# Recognition of a Roadblock/LAMTOR2 domain-containing protein by an antibody Fv

The starting design was an antibody Fv that sat across a loop and a neighbouring helix of its target, a Roadblock/LAMTOR2 domain-containing protein. All structures and outcomes described here were computed, and none was checked by experiment.

Target sequence: MSEEITGILNSLKSIKGVHGAVLIEKFGLIKGSALPGWVDQEAVAAMVTLILKASQRASKELEQGQFFSAIIESEKGKILFSEIKGSILCIITTKETKLGIINLKLDAASSALEDVI

Starting design: VH: QVQLQQWGAGLLKPSETLSLTCAVYGGSFRSIHWSWIRQPPGKGLEWIGEILADVYTDYNPSLKSRVTMSVDTSKNQFSLKVSSVTAADTAVYFCARISNEGRSFDVWGKGTTVTVSS VL: QSVLTQPPSASGTPGQRVSISCSGSSSNFAGMTVWWYQQLPGTAPKLLIFLNNKRPSGVPDRFSGSKSGTSASLAISGLRSEDEADYYCAAGEDISDPWVFGTGTKVTVL

Computed backbone of the complex, before any changes:
């Protein structure tokens, strides 16, 4: 179970420009992780919780409905969030990574994760 | 082991501001959500709000207009203020930790009894 | 506005199994996640069960939780005198929703 999830996350990590990925249940439980060693995994659940709460609130207050995904672009890279069957897939990439290319490969990984969640 | 110690004034008059403080020992402070929960005499628990460091606050909608939470990261302390108190604010007030995985109130202070007189 | 309803009391003799229900007035209870807390007299609450059915370290395995689409349940098997306490469920549908606690159940050991 968790080995299948980790395998899917590691396949994302093999994509050029992807530093790592993590799958987190909506209340912060990590279901699988393929994160770089410099990432504090205990802090990741708190960070995802914060971003989820803010994003869901913004979507609701602006009458946009249910939150599905978000992208944070920063000086050194991008962080992508995608909702999958009540869990959140979080992907960390380089600044140069093109979202179009990542999105094509993300669709396959998201489908695979839906099958094992 | 993480431990919470809490204090504040226990007897207030109506319209005063309730002010409570909770100190965190033996664990991380800045990466943890901290919370206040209250319990009126002989009644159940009511969530008041939560705070993540000096970054984010979230409050119970029924109390939001009267509640402010804050932190002092240099002292590993977080605080609660409730303005314009009435007898309905009489309760035992607990500070608590919200766990990062599983979002559970997994560490609690011992409670502070607050009584609002007439 | 949501209220989580629990029976006001439950009782059993030592060694028996006691179950406590938790149900919401909301049609979305099936999408909610449930926690359970124990409050011994004169003390702060203590986490017993999180994420419907998970037990934190140090909680005896005679405490168990379950959730269906219409209600959640805490079961205490092998009831002991030290289990005499108030028990509260809490629930949330989304991480952005406010915490809601149940009305509480006083468990008496006869």
């Amino acid at each position: 179970m968790s080995e299948e999830i980790t395998g899917i996350l590691n396949s994302l990590k093999s994509i050029k420009g992807v530093h790592g990925a993590v799958l987190i249940e909506k209340f912060g439980l990590i279901k699988g992780s393929a994160l770089p060693g410099w990432v504090d995994q205990e802090a990741v659940a708190a960070m995802v919780t914060l971003i989820l709460k803010a994003s869901q609130r913004a979507s609701k207050e602006l009458e946009q409905g249910q939150f599905f995904s978000a992208i944070i672009e920063s000086e050194k890279g991008k962080i992508l969030f995608s909702e999958i069957k009540g869990s959140i897939l979080c992907i960390i990439t380089t600044k140069e990574t093109k979202l179009g290319i990542i999105n094509l490969k993300l669709d396959a990984a998201s489908s695979a994760l839906e099958d094992v969640i | 082991q993480v431990q919470l110690q809490q204090w504040g004034a226990g007897l207030l008059k109506p319209s005063e501001t309730l002010s409570l403080t909770c100190a965190v020992y033996g664990g991380s402070f800045r990466s943890i959500h901290w919370s206040w929960i209250r319990q009126p005499p002989g009644k159940g628990l009511e969530w008041i709000g939560e705070i993540l460091a000096d970054v984010y606050t979230d409050y119970n909608p029924s109390l939001k207009s009267r509640v402010t939470m804050s932190v002092d990261t240099s002292k590993n302390q977080f605080s609660l203020k409730v303005s314009s108190v009435t007898a309905a604010d009489t309760a035992v007030y607990f500070c608590a930790r919200i766990s990062n995985e599983g979002r559970s109130f997994d560490v609690w202070g011992k409670g502070t009894t607050v009584t609002v007189s007439s | 506005q949501s209220v989580l309803t629990q029976p006001p009391s439950a009782s059993g003799t030592p060694g028996q199994r006691v179950s406590i229900s938790c149900s919401g007035s909301s049609s979305n209870f099936a999408g909610m996640t449930v926690w359970w807390y124990q409050q011994l007299p004169g003390t702060a609450p203590k986490l017993l069960i999180f994420l419907n059915n998970k037990r934190p370290s140090g909680v005896p395995d005679r405490f168990s939780g379950s959730k269906s689409g219409t209600s959640a349940s805490l079961a205490i098997s092998g009831l002991r005198s030290e289990d005499e306490a108030d028990y509260y469920c809490a629930a949330g549908e989304d991480i952005s929703d406010p915490w809601v606690f149940g009305t509480g159940t006083k468990v008496t050991v006869l």

Numbering runs sequentially along each chain, not by an antibody scheme, and binder residues are marked heavy or light.

In the target loop, Phe27 was surrounded by heavy Arg103 and light Thr33, Trp35, Leu51 and Ile95. On the helix, target Leu50 lay against heavy Leu52 and Tyr56. Further along, target Lys53 formed salt bridges with heavy Glu50 and Asp58, and the latter also paired with target Arg57. Each mutant was made from, and compared with, the best design so far, called the parent.

## Heavy CDR3 and the target loop

Heavy R103G was predicted to be affinity-reducing. In the parent, heavy Arg103 rested against target Phe27 and shared a backbone hydrogen bond with it, although its positive charge lay near target Lys53. The glycine mutant could not be placed reliably on the target. Loss of the side chain and a more flexible backbone may both have contributed.

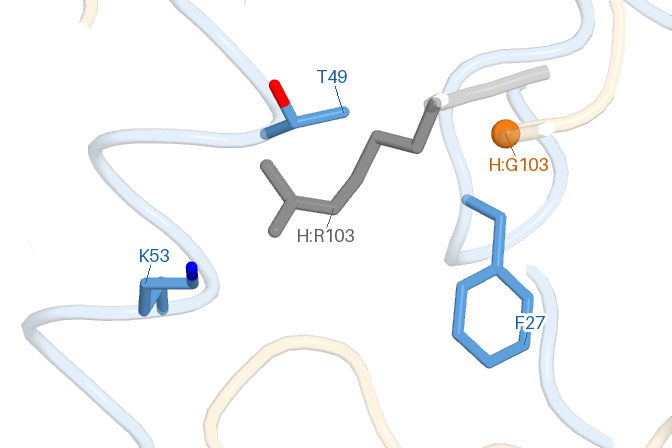
Heavy R103G, with the old side chain in gray, the new residue in orange and target Phe27, Thr49 and Lys53 in blue. Each close-up shows one of several predicted models, with close polar atoms joined by dashes; only those that persist from model to model count as bonds in the text.

Computed affinity after heavy R103A stood below that of the parent. Again no dependable binding arrangement emerged. Since alanine lacks the unusual backbone freedom of glycine, flexibility alone seemed an insufficient explanation.

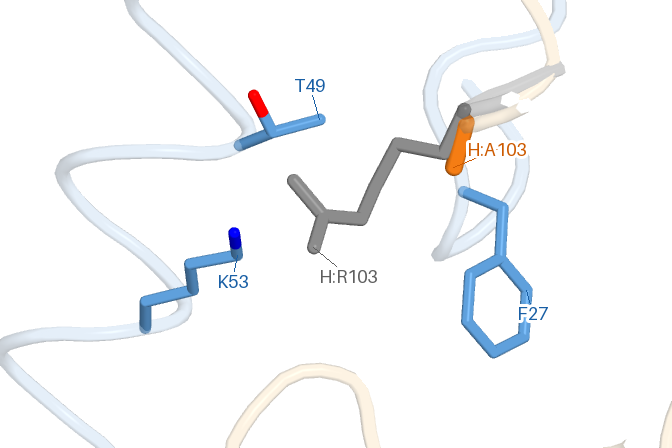
Heavy R103A beside target Phe27, Thr49 and Lys53.

Introduced into the parent, heavy R103S produced a predicted loss in binding. A small polar side chain also left the placement uncertain. Taken together, these substitutions suggested that arginine's long reach over target Phe27 was worth more than relief from any repulsion by target Lys53. Heavy Arg103 was retained.

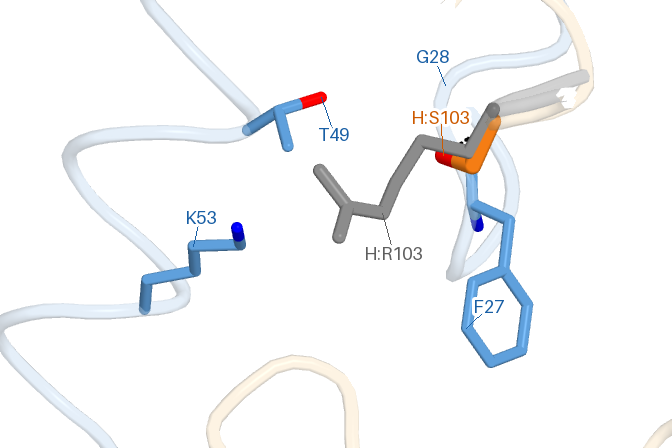
Heavy R103S with target Phe27, Gly28, Thr49 and Lys53.

## Nonpolar surfaces of the loop and helix

With light G92A installed, the Fv was expected to be a superior binder. Glycine in this CDR3 position had only grazed target Phe27, whereas alanine settled against it. The added methyl group probably filled a small space beside the ring and may also have steadied the backbone. This mutant became the parent.

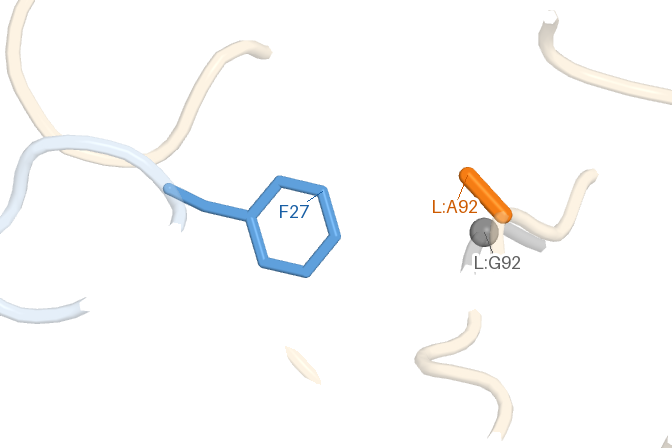
Light G92A next to target Phe27.

Heavy H33F was classed as strongly affinity-enhancing in the prediction. The CDR1 histidine had made only marginal contact with target Ala46 and Thr49. Phenylalanine lay against both and reached target Leu50 as well. A larger, wholly nonpolar ring plausibly suited the methyl groups on this face of the helix, and could be buried without depriving polar atoms of water. The mutation was carried forward alongside light G92A.

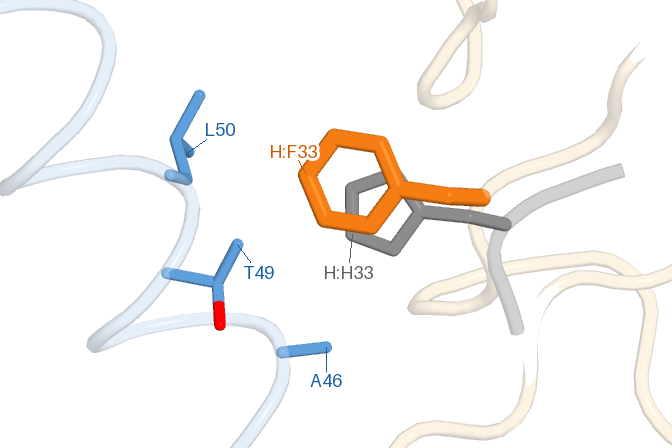
Heavy H33F with target Ala46, Thr49 and Leu50.

## The helix face and its surroundings

Modelled affinity after heavy Y56R fell far below that of the parent. The CDR2 tyrosine had covered target Leu50, Lys53 and Arg57 and hydrogen-bonded to Arg57, but arginine merely brushed Lys53. Elsewhere, heavy Phe33 lost contact with target Ala46 and Thr49, and the salt bridge from heavy Glu50 to target Lys53 disappeared. A positive charge facing this basic patch probably disturbed the fit along the helix. The tyrosine stayed.

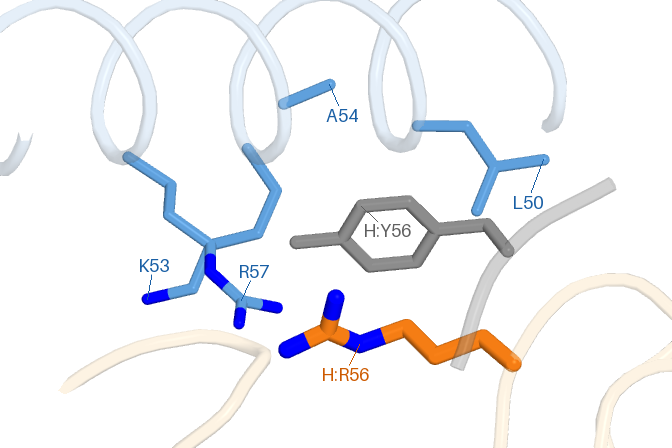
Heavy Y56R opposite target Leu50, Lys53, Ala54 and Arg57.

Placing heavy F33N in the parent led to a computed loss in binding. Where phenylalanine had spanned target Ala46, Thr49 and Leu50, asparagine made no lasting contact, presumably being too short and polar for the site. Heavy Leu52 also parted from target Leu50, heavy Arg103 left target Thr49, and light Ile95 lost its backbone hydrogen bond to target Lys53. Phenylalanine was kept.

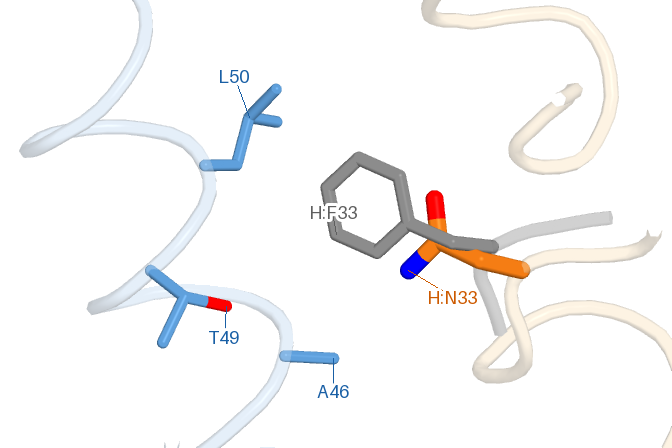
Heavy F33N near target Ala46, Thr49 and Leu50.

Carrying heavy E101T, the Fv was predicted to be an equivalent binder. The CDR3 glutamate had run along target Gly28, Leu29 and Ile30 and hydrogen-bonded to the Ile30 backbone. Threonine preserved the contacts with Gly28 and Ile30 only. Neither the negative charge nor the hydrogen bond therefore appeared essential, and the parent was unchanged.

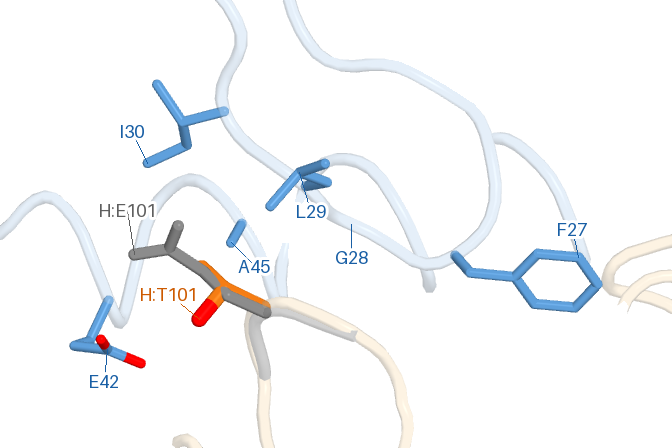
Heavy E101T with target Phe27 through Ile30, Glu42 and Ala45.

Light A92R was modelled as affinity-neutral. Like alanine, arginine leaned on target Phe27, but it also brought its charge close to target Lys53. Heavy Phe33 exchanged contact with target Ala46 for contact with Lys53, while light Ile95 withdrew from target Thr49. The nonpolar stem of arginine may have done the work of the methyl group, with the rest adding no net benefit. Alanine remained in the parent.

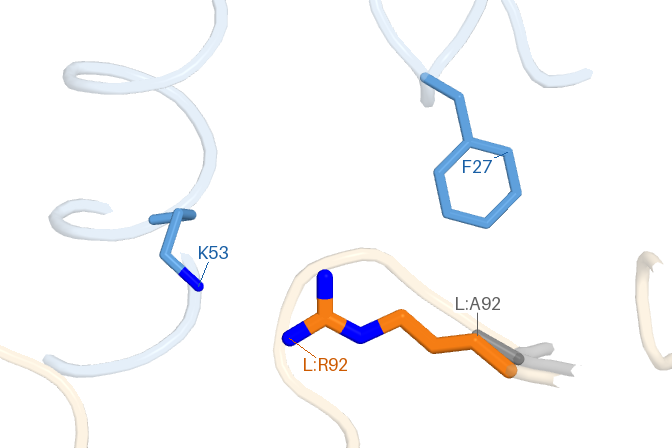
Light A92R with target Phe27 and Lys53.

Predicted affinity after heavy Y56G stood about level with that of the parent. Glycine gave up the tyrosine's contacts, including the hydrogen bond to target Arg57, and only skimmed target Leu50. Heavy Leu52 gained contact with target Met47, while heavy Arg103 lost its backbone hydrogen bond with target Phe27. These contacts did not readily explain the tolerance. The result did suggest that heavy Y56R had suffered from the arrival of arginine more than from the removal of the ring. Glycine was not adopted.

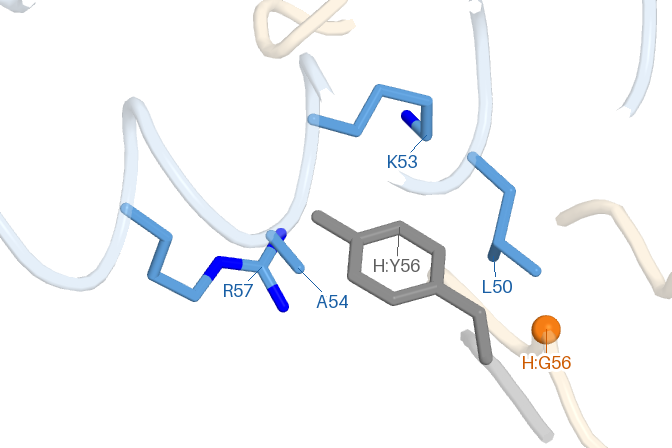
Heavy Y56G beside target Leu50, Lys53, Ala54 and Arg57.

When introduced into the parent, heavy N100F caused a large loss in modelled binding. The CDR3 asparagine had hydrogen-bonded to the backbone of target Glu42 and rested on target Ala46. Phenylalanine touched target Glu42 and Ala45, but its ring could not supply that bond. Contacts also vanished between heavy Ser31 and target Ala43, heavy Phe33 and target Ala46, and heavy Glu101 and target Ile30. The bulky ring probably displaced its neighbours as well as removing a polar anchor, and asparagine was retained.

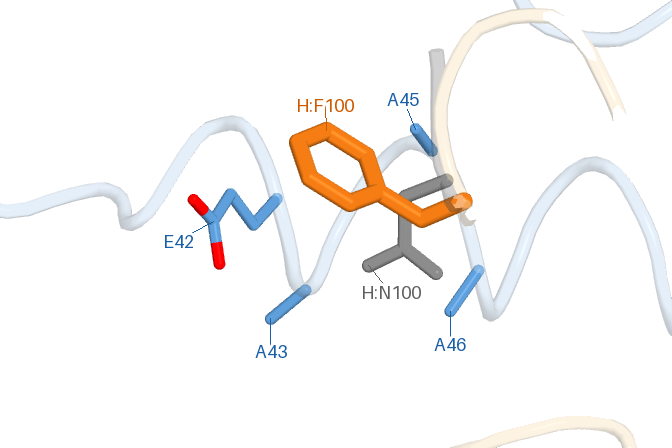
Heavy N100F with target Glu42, Ala43, Ala45 and Ala46.

## Light CDR3 between loop and helix

With light I95M in place, the Fv was expected to be an inferior binder. Isoleucine had contacted target Thr49, Leu52 and Lys53, with a backbone hydrogen bond to Lys53. Methionine kept these interactions, extended to target Lys26 and Phe27, and added a backbone hydrogen bond to target Gln56. Light Asp94 and Ser96 gained contacts with target Gln56 and Arg57, respectively.

Against these gains, heavy Asp58 lost its close fit to target Lys53, and hydrogen bonds from heavy Glu101 to target Ile30 and from the light Ser96 side chain to target Gln56 were broken. The longer, more flexible residue may have won its extra contacts at the expense of better ones. It was not carried forward.

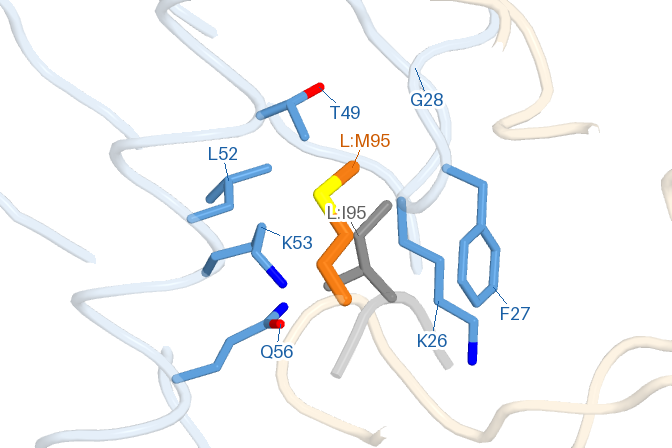
Light I95M among target Lys26, Phe27, Thr49, Leu52, Lys53 and Gln56.

Light I95V was computed to be affinity-enhancing. Valine retained contact with target Leu52 and Lys53, including the backbone hydrogen bond, and met target Phe27 instead of Thr49. Heavy Phe33 now reached target Lys53 too. Valine is branched like isoleucine but shorter, which may have let the surrounding loops sit more comfortably, an interpretation consistent with the methionine result. This mutant became the parent.

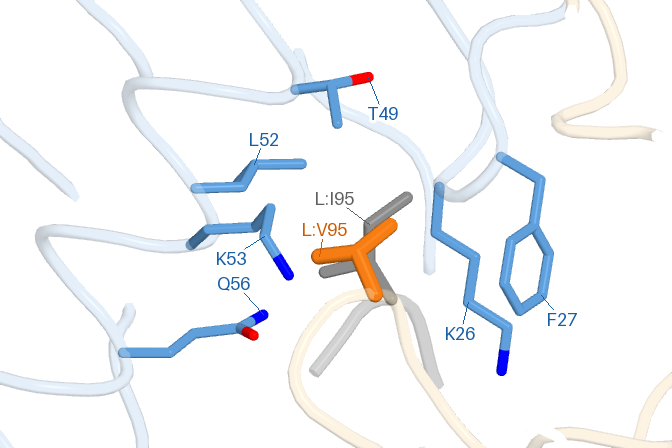
Light I95V among target Lys26, Phe27, Thr49, Leu52, Lys53 and Gln56.

## Heavy CDR1 and CDR2 along the helix

Expected affinity after heavy Y56W remained roughly that of the parent. Tryptophan covered target Leu50, Lys53, Ala54 and Arg57, as tyrosine did in this parent, but lacked the hydrogen bond to Arg57. Heavy Asp58 no longer pressed against target Lys53, nor light Ser96 against target Gln56. As with glycine, the tyrosine hydroxyl appeared dispensable, and the larger ring offered no evident advantage. The parent was kept.

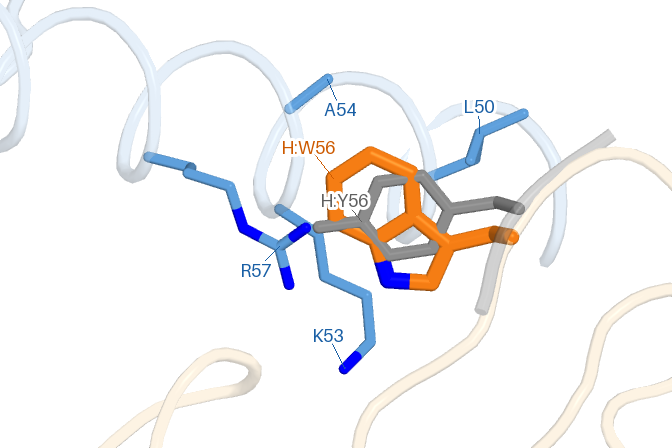
Heavy Y56W with target Leu50, Lys53, Ala54 and Arg57.

Introducing heavy F33L into the parent produced a large predicted loss in binding. Phenylalanine had lain across target Thr49, Leu50 and Lys53, whereas the leucine mutant gave no trustworthy complex from which to read contacts. Nonpolar character alone was apparently insufficient. Together with the histidine and asparagine results, this pointed to a need for a broad, flat, nonpolar side chain, and phenylalanine stayed.

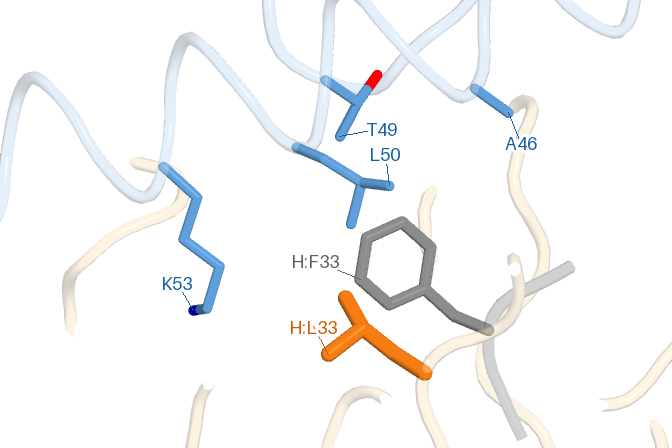
Heavy F33L beside target Ala46, Thr49, Leu50 and Lys53.

## The interface as a whole

The best design was heavy H33F + light G92A + light I95V. It was predicted to bind far better than the starting design, and its interface was modelled with confidence.

Final design: VH: QVQLQQWGAGLLKPSETLSLTCAVYGGSFRSIFWSWIRQPPGKGLEWIGEILADVYTDYNPSLKSRVTMSVDTSKNQFSLKVSSVTAADTAVYFCARISNEGRSFDVWGKGTTVTVSS VL: QSVLTQPPSASGTPGQRVSISCSGSSSNFAGMTVWWYQQLPGTAPKLLIFLNNKRPSGVPDRFSGSKSGTSASLAISGLRSEDEADYYCAAAEDVSDPWVFGTGTKVTVL

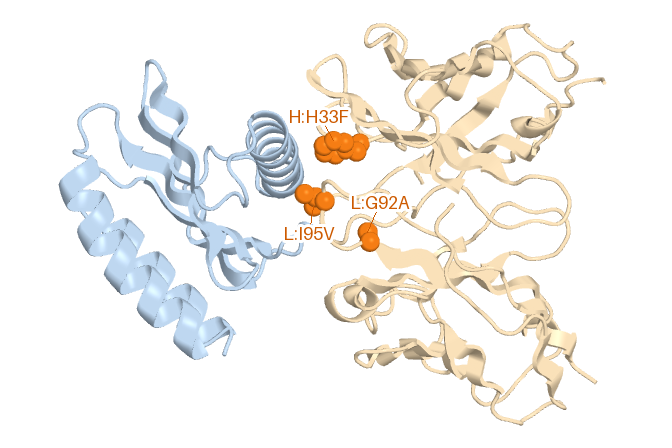
The whole final complex, with the target in pale blue, the binder in pale orange and side chains that differ from the start as orange spheres.

Around target Phe27, the predictions favored close enclosure, with arginine rather than a small residue at heavy 103 and a side chain at light 92, where alanine sufficed. Along the helix they favored phenylalanine at heavy 33, compact valine at light 95, and a small hydrogen-bonding asparagine at heavy 100. Acidic heavy Glu50 and Asp58 complemented the basic patch of target Lys53 and Arg57, although neither was varied.

Heavy 101 tolerated threonine, and heavy 56 accepted both glycine and tryptophan. The predictions disfavored arginine at heavy 56, a bulky ring at heavy 100, methionine at light 95, and smaller or more polar replacements for the phenyl ring at heavy 33.